Biochemist: A phenylalanine on a helix sits at the centre of this site. The target is a DUF7793 domain-containing protein from Flavobacteriaceae, possibly just one domain of it, and the binder is a 65-residue, three-helix minibinder.

The target sequence is: MVSIENNYAFYKLDGRILYIRYHIGIVITLNAAVKIVADRIRLQDGVSYPALCDIRGVREVHKPARDYLALEGSVLLKAVAFIVENPMSEVLSMFYLKTTKPPVPTQSFQNQRDAERFLTDFL

The starting binder is: MKARIIELLKLTKGLFAEHFAGDPADVEEMDGKFDKLIAWAESQEDSDFSASDLINAELAYNLLA

A model of the two together, with the target as the first chain:
Amino acid sequence: MVSIENNYAFYKLDGRILYIRYHIGIVITLNAAVKIVADRIRLQDGVSYPALCDIRGVREVHKPARDYLALEGSVLLKAVAFIVENPMSEVLSMFYLKTTKPPVPTQSFQNQRDAERFLTDFL
Amino acid sequence: MKARIIELLKLTKGLFAEHFAGDPADVEEMDGKFDKLIAWAESQEDSDFSASDLINAELAYNLLA
Repeated sequence: MVSIENNYAFYKLDGRILYIRYHIGIVITLNAAVKIVADRIRLQDGVSYPALCDIRGVREVHKPARDYLALEGSVLLKAVAFIVENPMSEVLSMFYLKTTKPPVPTQSFQNQRDAERFLTDFL
Repeated sequence: MKARIIELLKLTKGLFAEHFAGDPADVEEMDGKFDKLIAWAESQEDSDFSASDLINAELAYNLLA
């Protein structure tokens, strides 16, 4: 198990799934998105993983950051599962994901167990 | 607040189906998700919703409106 932390997130890699938890109250600017992705790729060391992304702490994502994450944010990812706060956030996040058409299988969940179950299909 | 949120969710469901009619699998999936969300919202009390919930429902609707 390997873990790192930067100003924006905590990362944990258990050899099968990459876990990312964003810090509470963070605003994701373009510069933050670039750093978030760069540190993830460095941790992955050339190996692709499914990722569990706990975004419940994220307060705001700037549009340039959202665009960056939608395109460059899937490098070395086999699939993405987001953890969100409530049923409305879950459906509305899927609504937004359908409008952007992510390049890898992507879905939102309200708890880690369901998210991990989804990701086991992409190990 | 609840009534307006539910109205916006129903409108957004219809707009998604209209805008993405060329992808019937996505429309079927999102129709199901919106239906479950609307049923959940109908089961809540008005006081269970916040101003943020209304803003988020409005933002989603305004994306496609």

Structural biologist: All the structures and binding outcomes here are predictions, with no affinity measurements behind them. Replacements are always in the binder, and the residues they touch are the target's.

Biochemist: What comes of alanine 25 to glutamate with lysine 33 to tyrosine, both in helix 2?

Structural biologist: Ala25 has no steady partner, while Lys33 rests on Val91 and Met94. The pair underperforms the start in silico. No reliable binding arrangement emerges, so contacts cannot tell us which replacement is responsible.

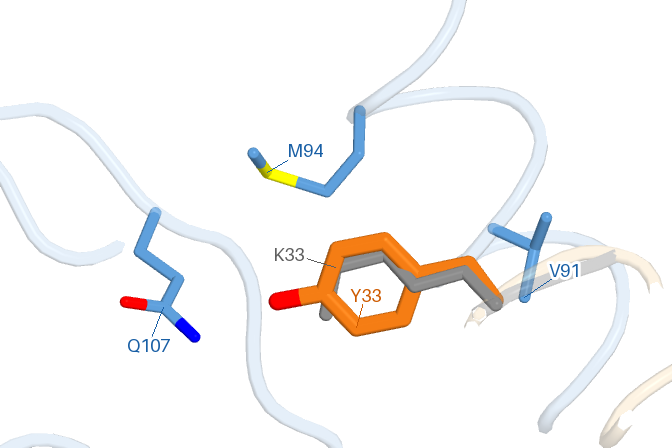
Lysine 33 to tyrosine, overlaid on the earlier pose, with the old side chain gray, the new one orange, and target Val91, Met94 and Gln107 blue. Here and below, any dashes link polar atoms that lie close in one sampled model; a bond that most other predictions lack is treated as absent in the text.

Biochemist: And leucine 37 to tryptophan, further along that helix?

Structural biologist: Leu37 nestles against Pro87, Met88 and Val91. Predicted affinity falls sharply. The binder's placement becomes uncertain, probably because the indole is too bulky for this spot.

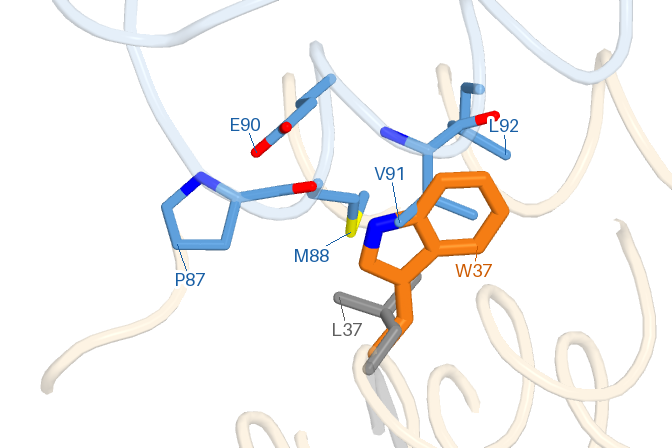
Leucine 37 to tryptophan, overlaid on the earlier pose, with target Pro87, Met88 and Val91.

Biochemist: How about methionine 30 to arginine?

Structural biologist: Met30 reaches from helix 2 to Met94, Phe95 and Lys98. The replacement is predicted to destabilize the complex greatly, leaving no dependable pose. It likely forces a positive charge into a greasy patch beside a lysine.

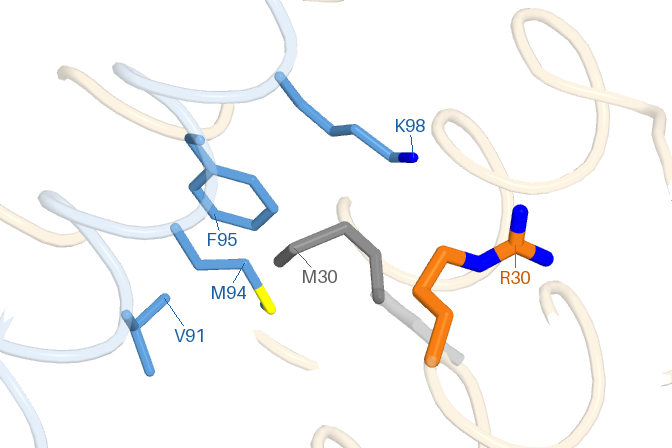
Methionine 30 to arginine, with target Met94, Phe95 and Lys98.

Biochemist: In helix 3, what does leucine 63 to glutamate do?

Structural biologist: Leu63 lies against Phe95 and Tyr96. Predicted affinity rises, and this becomes the current lead. Glu63 keeps both aromatic contacts and adds salt bridges to the target's Lys63 and Arg66. Its methylenes apparently supply the packing while its carboxylate reaches the basic rim.

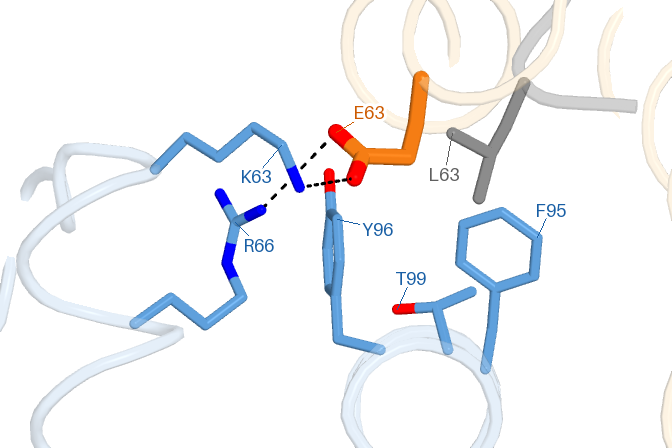
Leucine 63 to glutamate, with target Lys63, Arg66, Phe95 and Tyr96.

Biochemist: With Glu63 carried forward, what about methionine 30 to aspartate?

Structural biologist: Met30 still covers Met94, Phe95 and Lys98. Predicted affinity decreases steeply, with no convincing docking. Since both charges fare badly, the position seems to need a nonpolar chain.

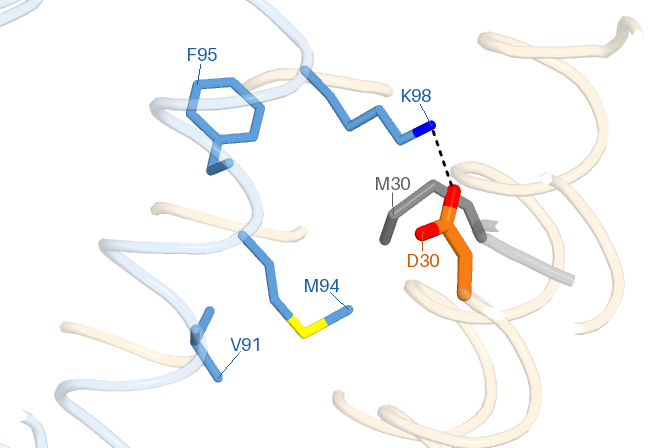
Methionine 30 to aspartate, with target Met94, Phe95 and Lys98.

Biochemist: Take aspartate 23 to glutamate with aspartate 26 to tryptophan.

Structural biologist: Asp23, in a loop, grazes Lys101; Asp26, in helix 2, forms salt bridges with Lys98 and Lys101. This trial underperforms badly in silico and gives no trustworthy pose. Trading those bridges for a large ring may be the cost, though neither replacement is tested alone.

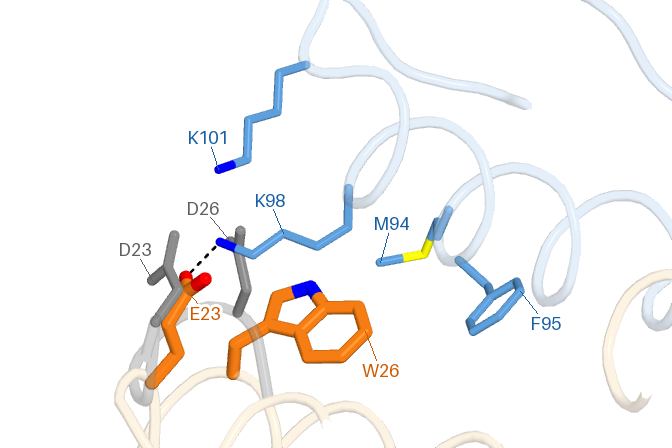
Aspartate 26 to tryptophan and aspartate 23 to glutamate, with target Lys98 and Lys101.

Biochemist: What of glutamate 29 to methionine, lysine 33 to valine and aspartate 53 to glutamate?

Structural biologist: Glu29 pairs with Lys98, Lys33 touches Val91, and Asp53, in helix 3, meets Met88. Predicted affinity holds about level, so the current lead stays. Met29 and Val33 both reach Met94, and Glu53 keeps Met88. New packing may offset the lost salt bridges from Glu29 to Lys98 and from Asp26 to Lys101.

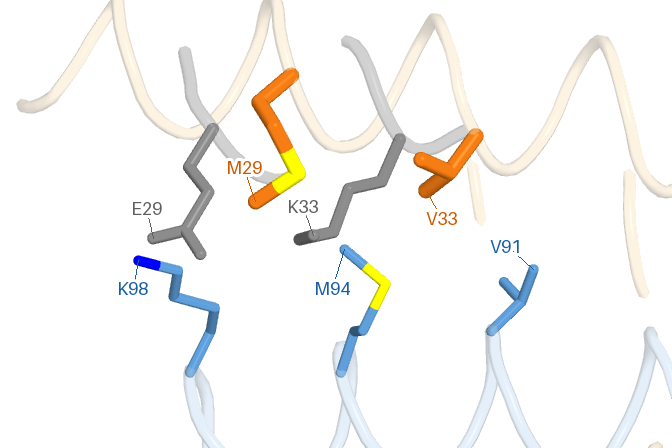
Lysine 33 to valine and glutamate 29 to methionine, with target Val91, Met94 and Lys98.

Biochemist: And asparagine 56 to isoleucine?

Structural biologist: Asn56, in helix 3, only brushes Met88 and Leu92. Predicted affinity falls. Both Ile56 and the binder's Phe34 now lean on Leu92, so the contacts do not explain the loss.

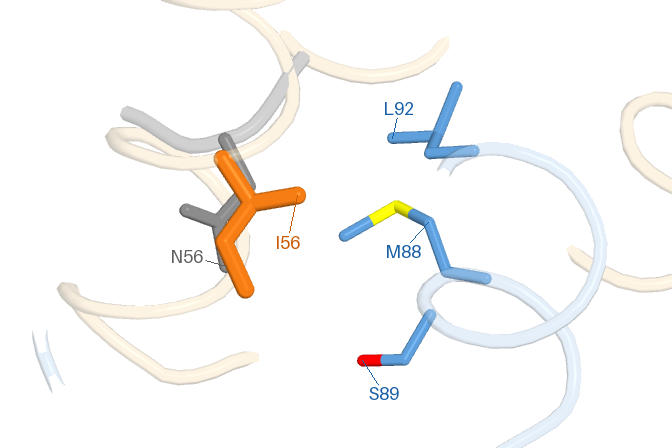
Asparagine 56 to isoleucine, with target Met88 and Leu92.

Biochemist: How does lysine 33 to leucine fare?

Structural biologist: Lys33 sits on Val91. Predicted affinity is essentially unchanged, and the replacement is not kept. Leu33 adds Met94, as valine did, suggesting that extra aliphatic contact here counts for little.

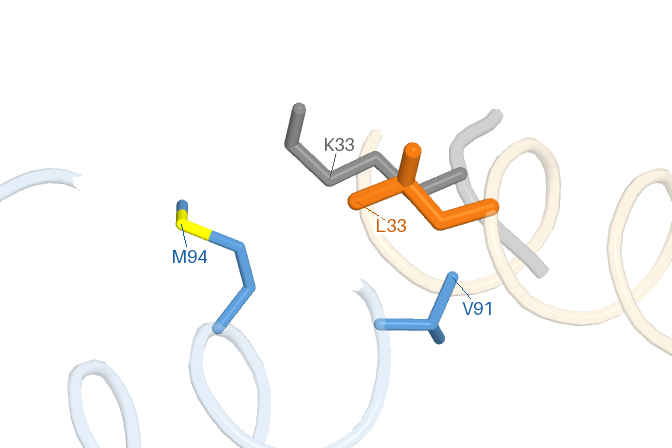
Lysine 33 to leucine, with target Val91 and Met94.

Biochemist: What about aspartate 53 to tryptophan?

Structural biologist: Asp53 adjoins Met88. The variant roughly matches the current lead in silico and is set aside. Trp53 touches Asn86 as well as Met88, so there seems to be room for bulk but little reward.

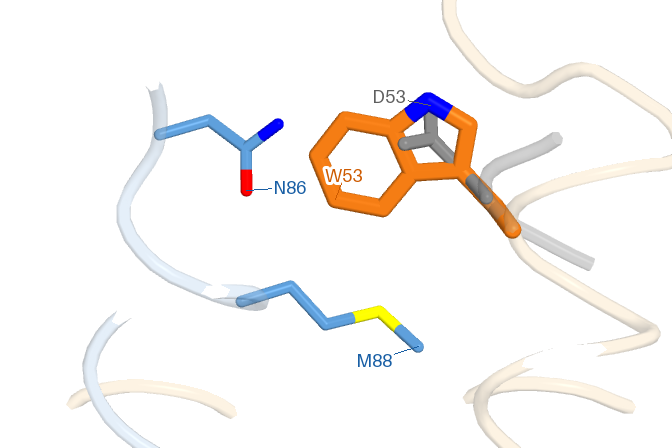
Aspartate 53 to tryptophan, with target Asn86 and Met88.

Biochemist: Consider phenylalanine 16 to tyrosine, methionine 30 to glutamine and leucine 37 to phenylalanine.

Structural biologist: Phe16, in helix 1, shares Phe95 and Lys98 with Met30, while Leu37 meets Pro87, Met88 and Val91. The combination is predicted to destabilize the complex severely, and its geometry is unresolved. Added polarity around Phe95 or crowding near Pro87 could each contribute.

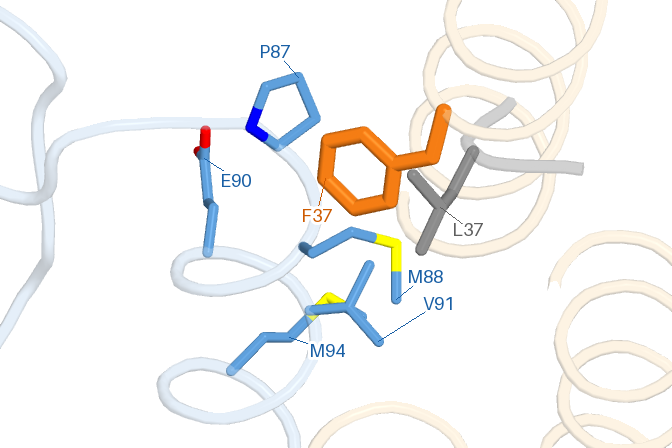
Leucine 37 to phenylalanine, with target Pro87, Met88 and Val91.

Biochemist: And phenylalanine 34 to tryptophan?

Structural biologist: Phe34 extends from helix 2 to Val91 and Phe95. Predicted affinity falls a long way. No clear binding mode remains, perhaps because the larger ring cannot fit between the helices.

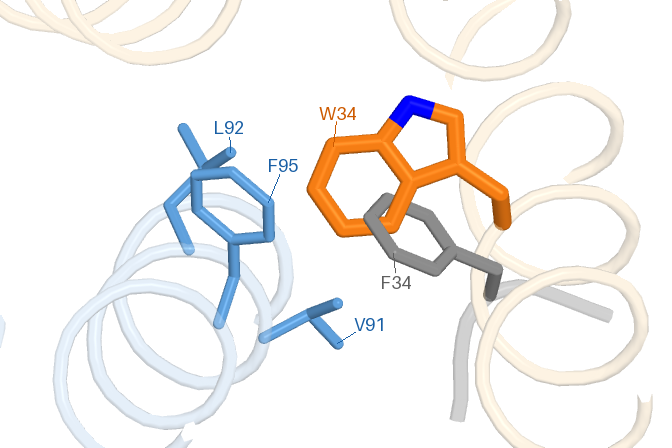
Phenylalanine 34 to tryptophan, with target Val91, Leu92 and Phe95.

Biochemist: What follows from leucine 37 to valine, aspartate 53 to proline and glutamate 63 to valine?

Structural biologist: Leu37 and Asp53 both touch Met88, and Glu63 bridges to the target's Lys63 and Arg66. Predicted affinity decreases greatly. Val37 and Pro53 retain their predecessors' partners, but Val63 keeps only Phe95. The lost salt bridges are a plausible cause, as is proline straining helix 3.

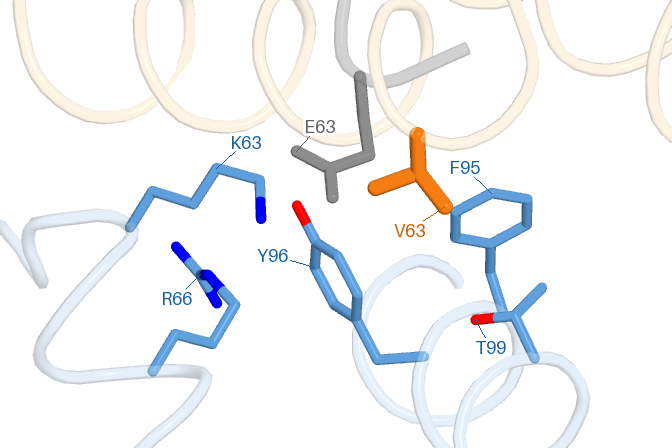
Glutamate 63 to valine, with target Lys63, Arg66, Phe95 and Tyr96.

Biochemist: How about aspartate 53 to glycine?

Structural biologist: Asp53 has just Met88 as a partner. The variant underperforms by a wide margin in silico and cannot be placed reliably. As glutamate and tryptophan are tolerated, glycine's flexibility may be loosening the helix.

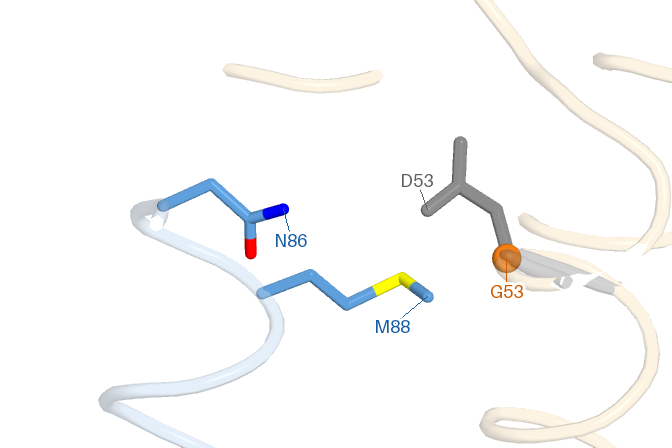
Aspartate 53 to glycine, overlaid on the earlier pose, with target Asn86 and Met88.

Biochemist: Take aspartate 26 to serine with leucine 59 to aspartate.

Structural biologist: Asp26 pairs with Lys98 and Lys101, while Leu59, in helix 3, skims Tyr96. Together the replacements are predicted to stabilize the complex, and both enter the current lead. Ser26 hydrogen-bonds to Lys98, which the binder's Phe20 now also reaches, and Ile55 meets the target's Glu60. Asp59 lies near that same glutamate, normally an unfavorable pairing, so the gain may come from the surrounding packing. Neither replacement can take sole credit.

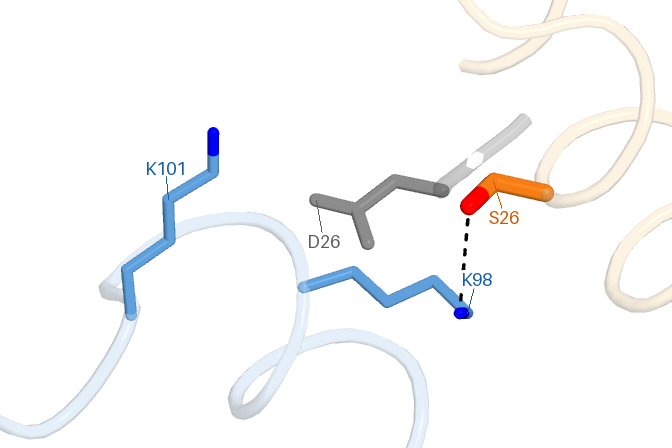
Aspartate 26 to serine, with target Lys98 and Lys101.

Biochemist: What does leucine 37 to alanine do?

Structural biologist: Leu37 still faces Pro87, Met88 and Val91. Predicted affinity increases, and Ala37 is carried forward. It keeps those partners, while Ile5 gains Met88, Trp40 gains Asn86, and Lys33 bridges to Glu90. Some contacts lapse, including that of Phe34 with Phe95. A small side chain probably lets the helix settle more comfortably, consistent with the tryptophan result here.

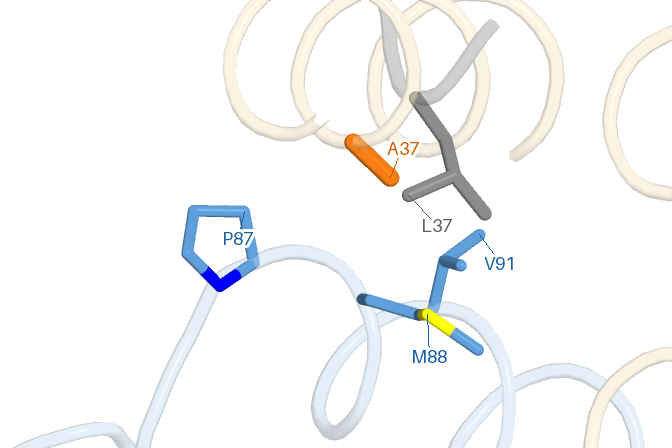
Leucine 37 to alanine, with target Pro87, Met88 and Val91.

Biochemist: And lysine 33 to tyrosine, lysine 36 to serine and isoleucine 55 to lysine?

Structural biologist: Both lysines form salt bridges with Glu90, and Ile55 rests against the target's Glu60. This trial outperforms the current lead in silico and takes its place. Tyr33 spreads over Glu90, Val91 and Met94 and hydrogen-bonds to Gln107. Ser36 hardly reaches Pro87, and Lys55 adds a salt bridge to Glu60. The ring and the new charge pair may both help, but tyrosine also appeared in an underperforming pair, so its own contribution is uncertain.

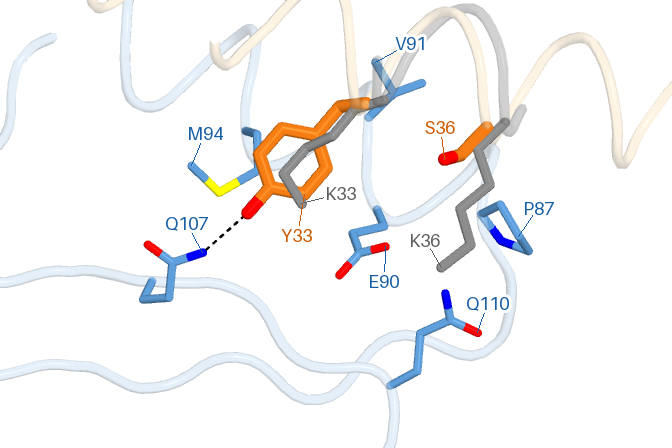
Lysine 33 to tyrosine and lysine 36 to serine, with target Pro87, Glu90, Val91, Met94 and Gln107.

Biochemist: What of phenylalanine 34 to isoleucine with aspartate 59 to glutamine?

Structural biologist: Phe34 contacts Val91, and Asp59 remains near the like-charged Glu60. Predicted affinity decreases. Ile34 keeps Val91, Gln59 makes only glancing contacts, and Ala37 loses Pro87. Removing the ring may cost more than relieving the repulsion returns, though the effects are not separated.

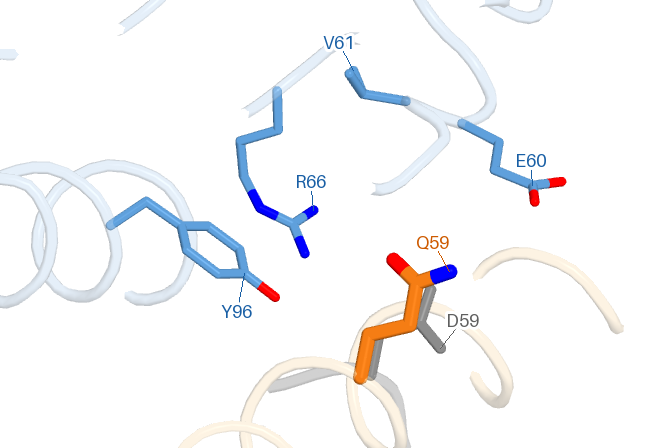
Aspartate 59 to glutamine, with target Glu60, Val61, Arg66 and Tyr96.

Biochemist: How does alanine 57 to valine fare?

Structural biologist: Ala57, in helix 3, is at the fringe of Met88 and Leu92. Predicted affinity scarcely moves, so alanine stays. Val57, Phe49 and Asp53 pick up Met88, while Ile5 loses it and Ala37 loses Pro87, which looks like an even trade.

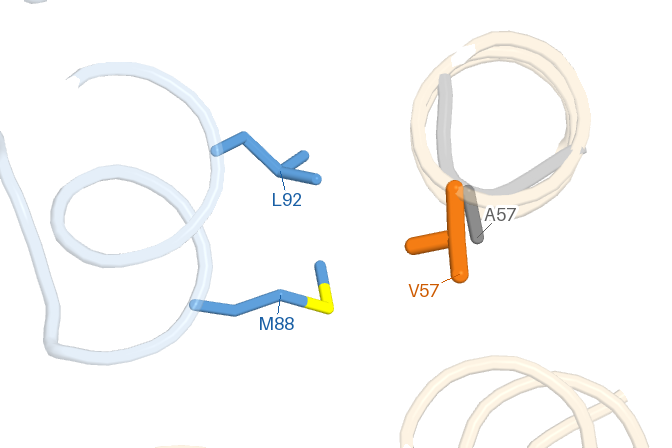
Alanine 57 to valine, with target Met88 and Leu92.

Biochemist: Which design ranks highest overall?

Structural biologist: The one carrying Ser26, Tyr33, Ser36, Ala37, Lys55, Asp59 and Glu63. It far outperforms the start in silico, and its interface is modelled with confidence.

Its sequence is: MKARIIELLKLTKGLFAEHFAGDPASVEEMDGYFDSAIAWAESQEDSDFSASDLKNAEDAYNELA

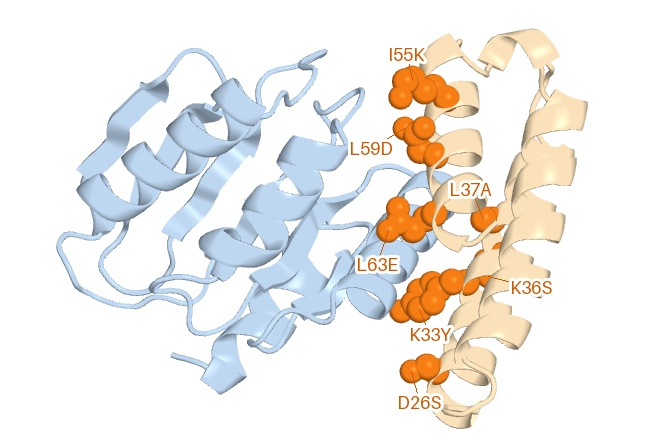
The whole final complex, with the target pale blue, the binder pale orange, and side chains that differ from the start as orange spheres.

Biochemist: So what does this target want from a binder?

Structural biologist: The predictions favor a nonpolar cradle for the target's Phe95, built from Phe16, Met30, Ala60 and Leu64, with Thr12 alongside. Toward the target's Val91 and Pro87, they favor phenylalanine at binder position 34 and a small alanine at 37, with Trp40 covering the start of that target helix.

Around this core they favor complementary polar groups: Glu63 for the target's Lys63, Lys55 for its Glu60, Ser26 and Glu29 for its Lys98, and Tyr33 for its Gln107. Of these, only Glu63 is supported by a replacement made alone. They disfavor charge at binder position 30, tryptophan at 34 or 37, isoleucine at 56, and glycine, or possibly proline, at the otherwise tolerant position 53.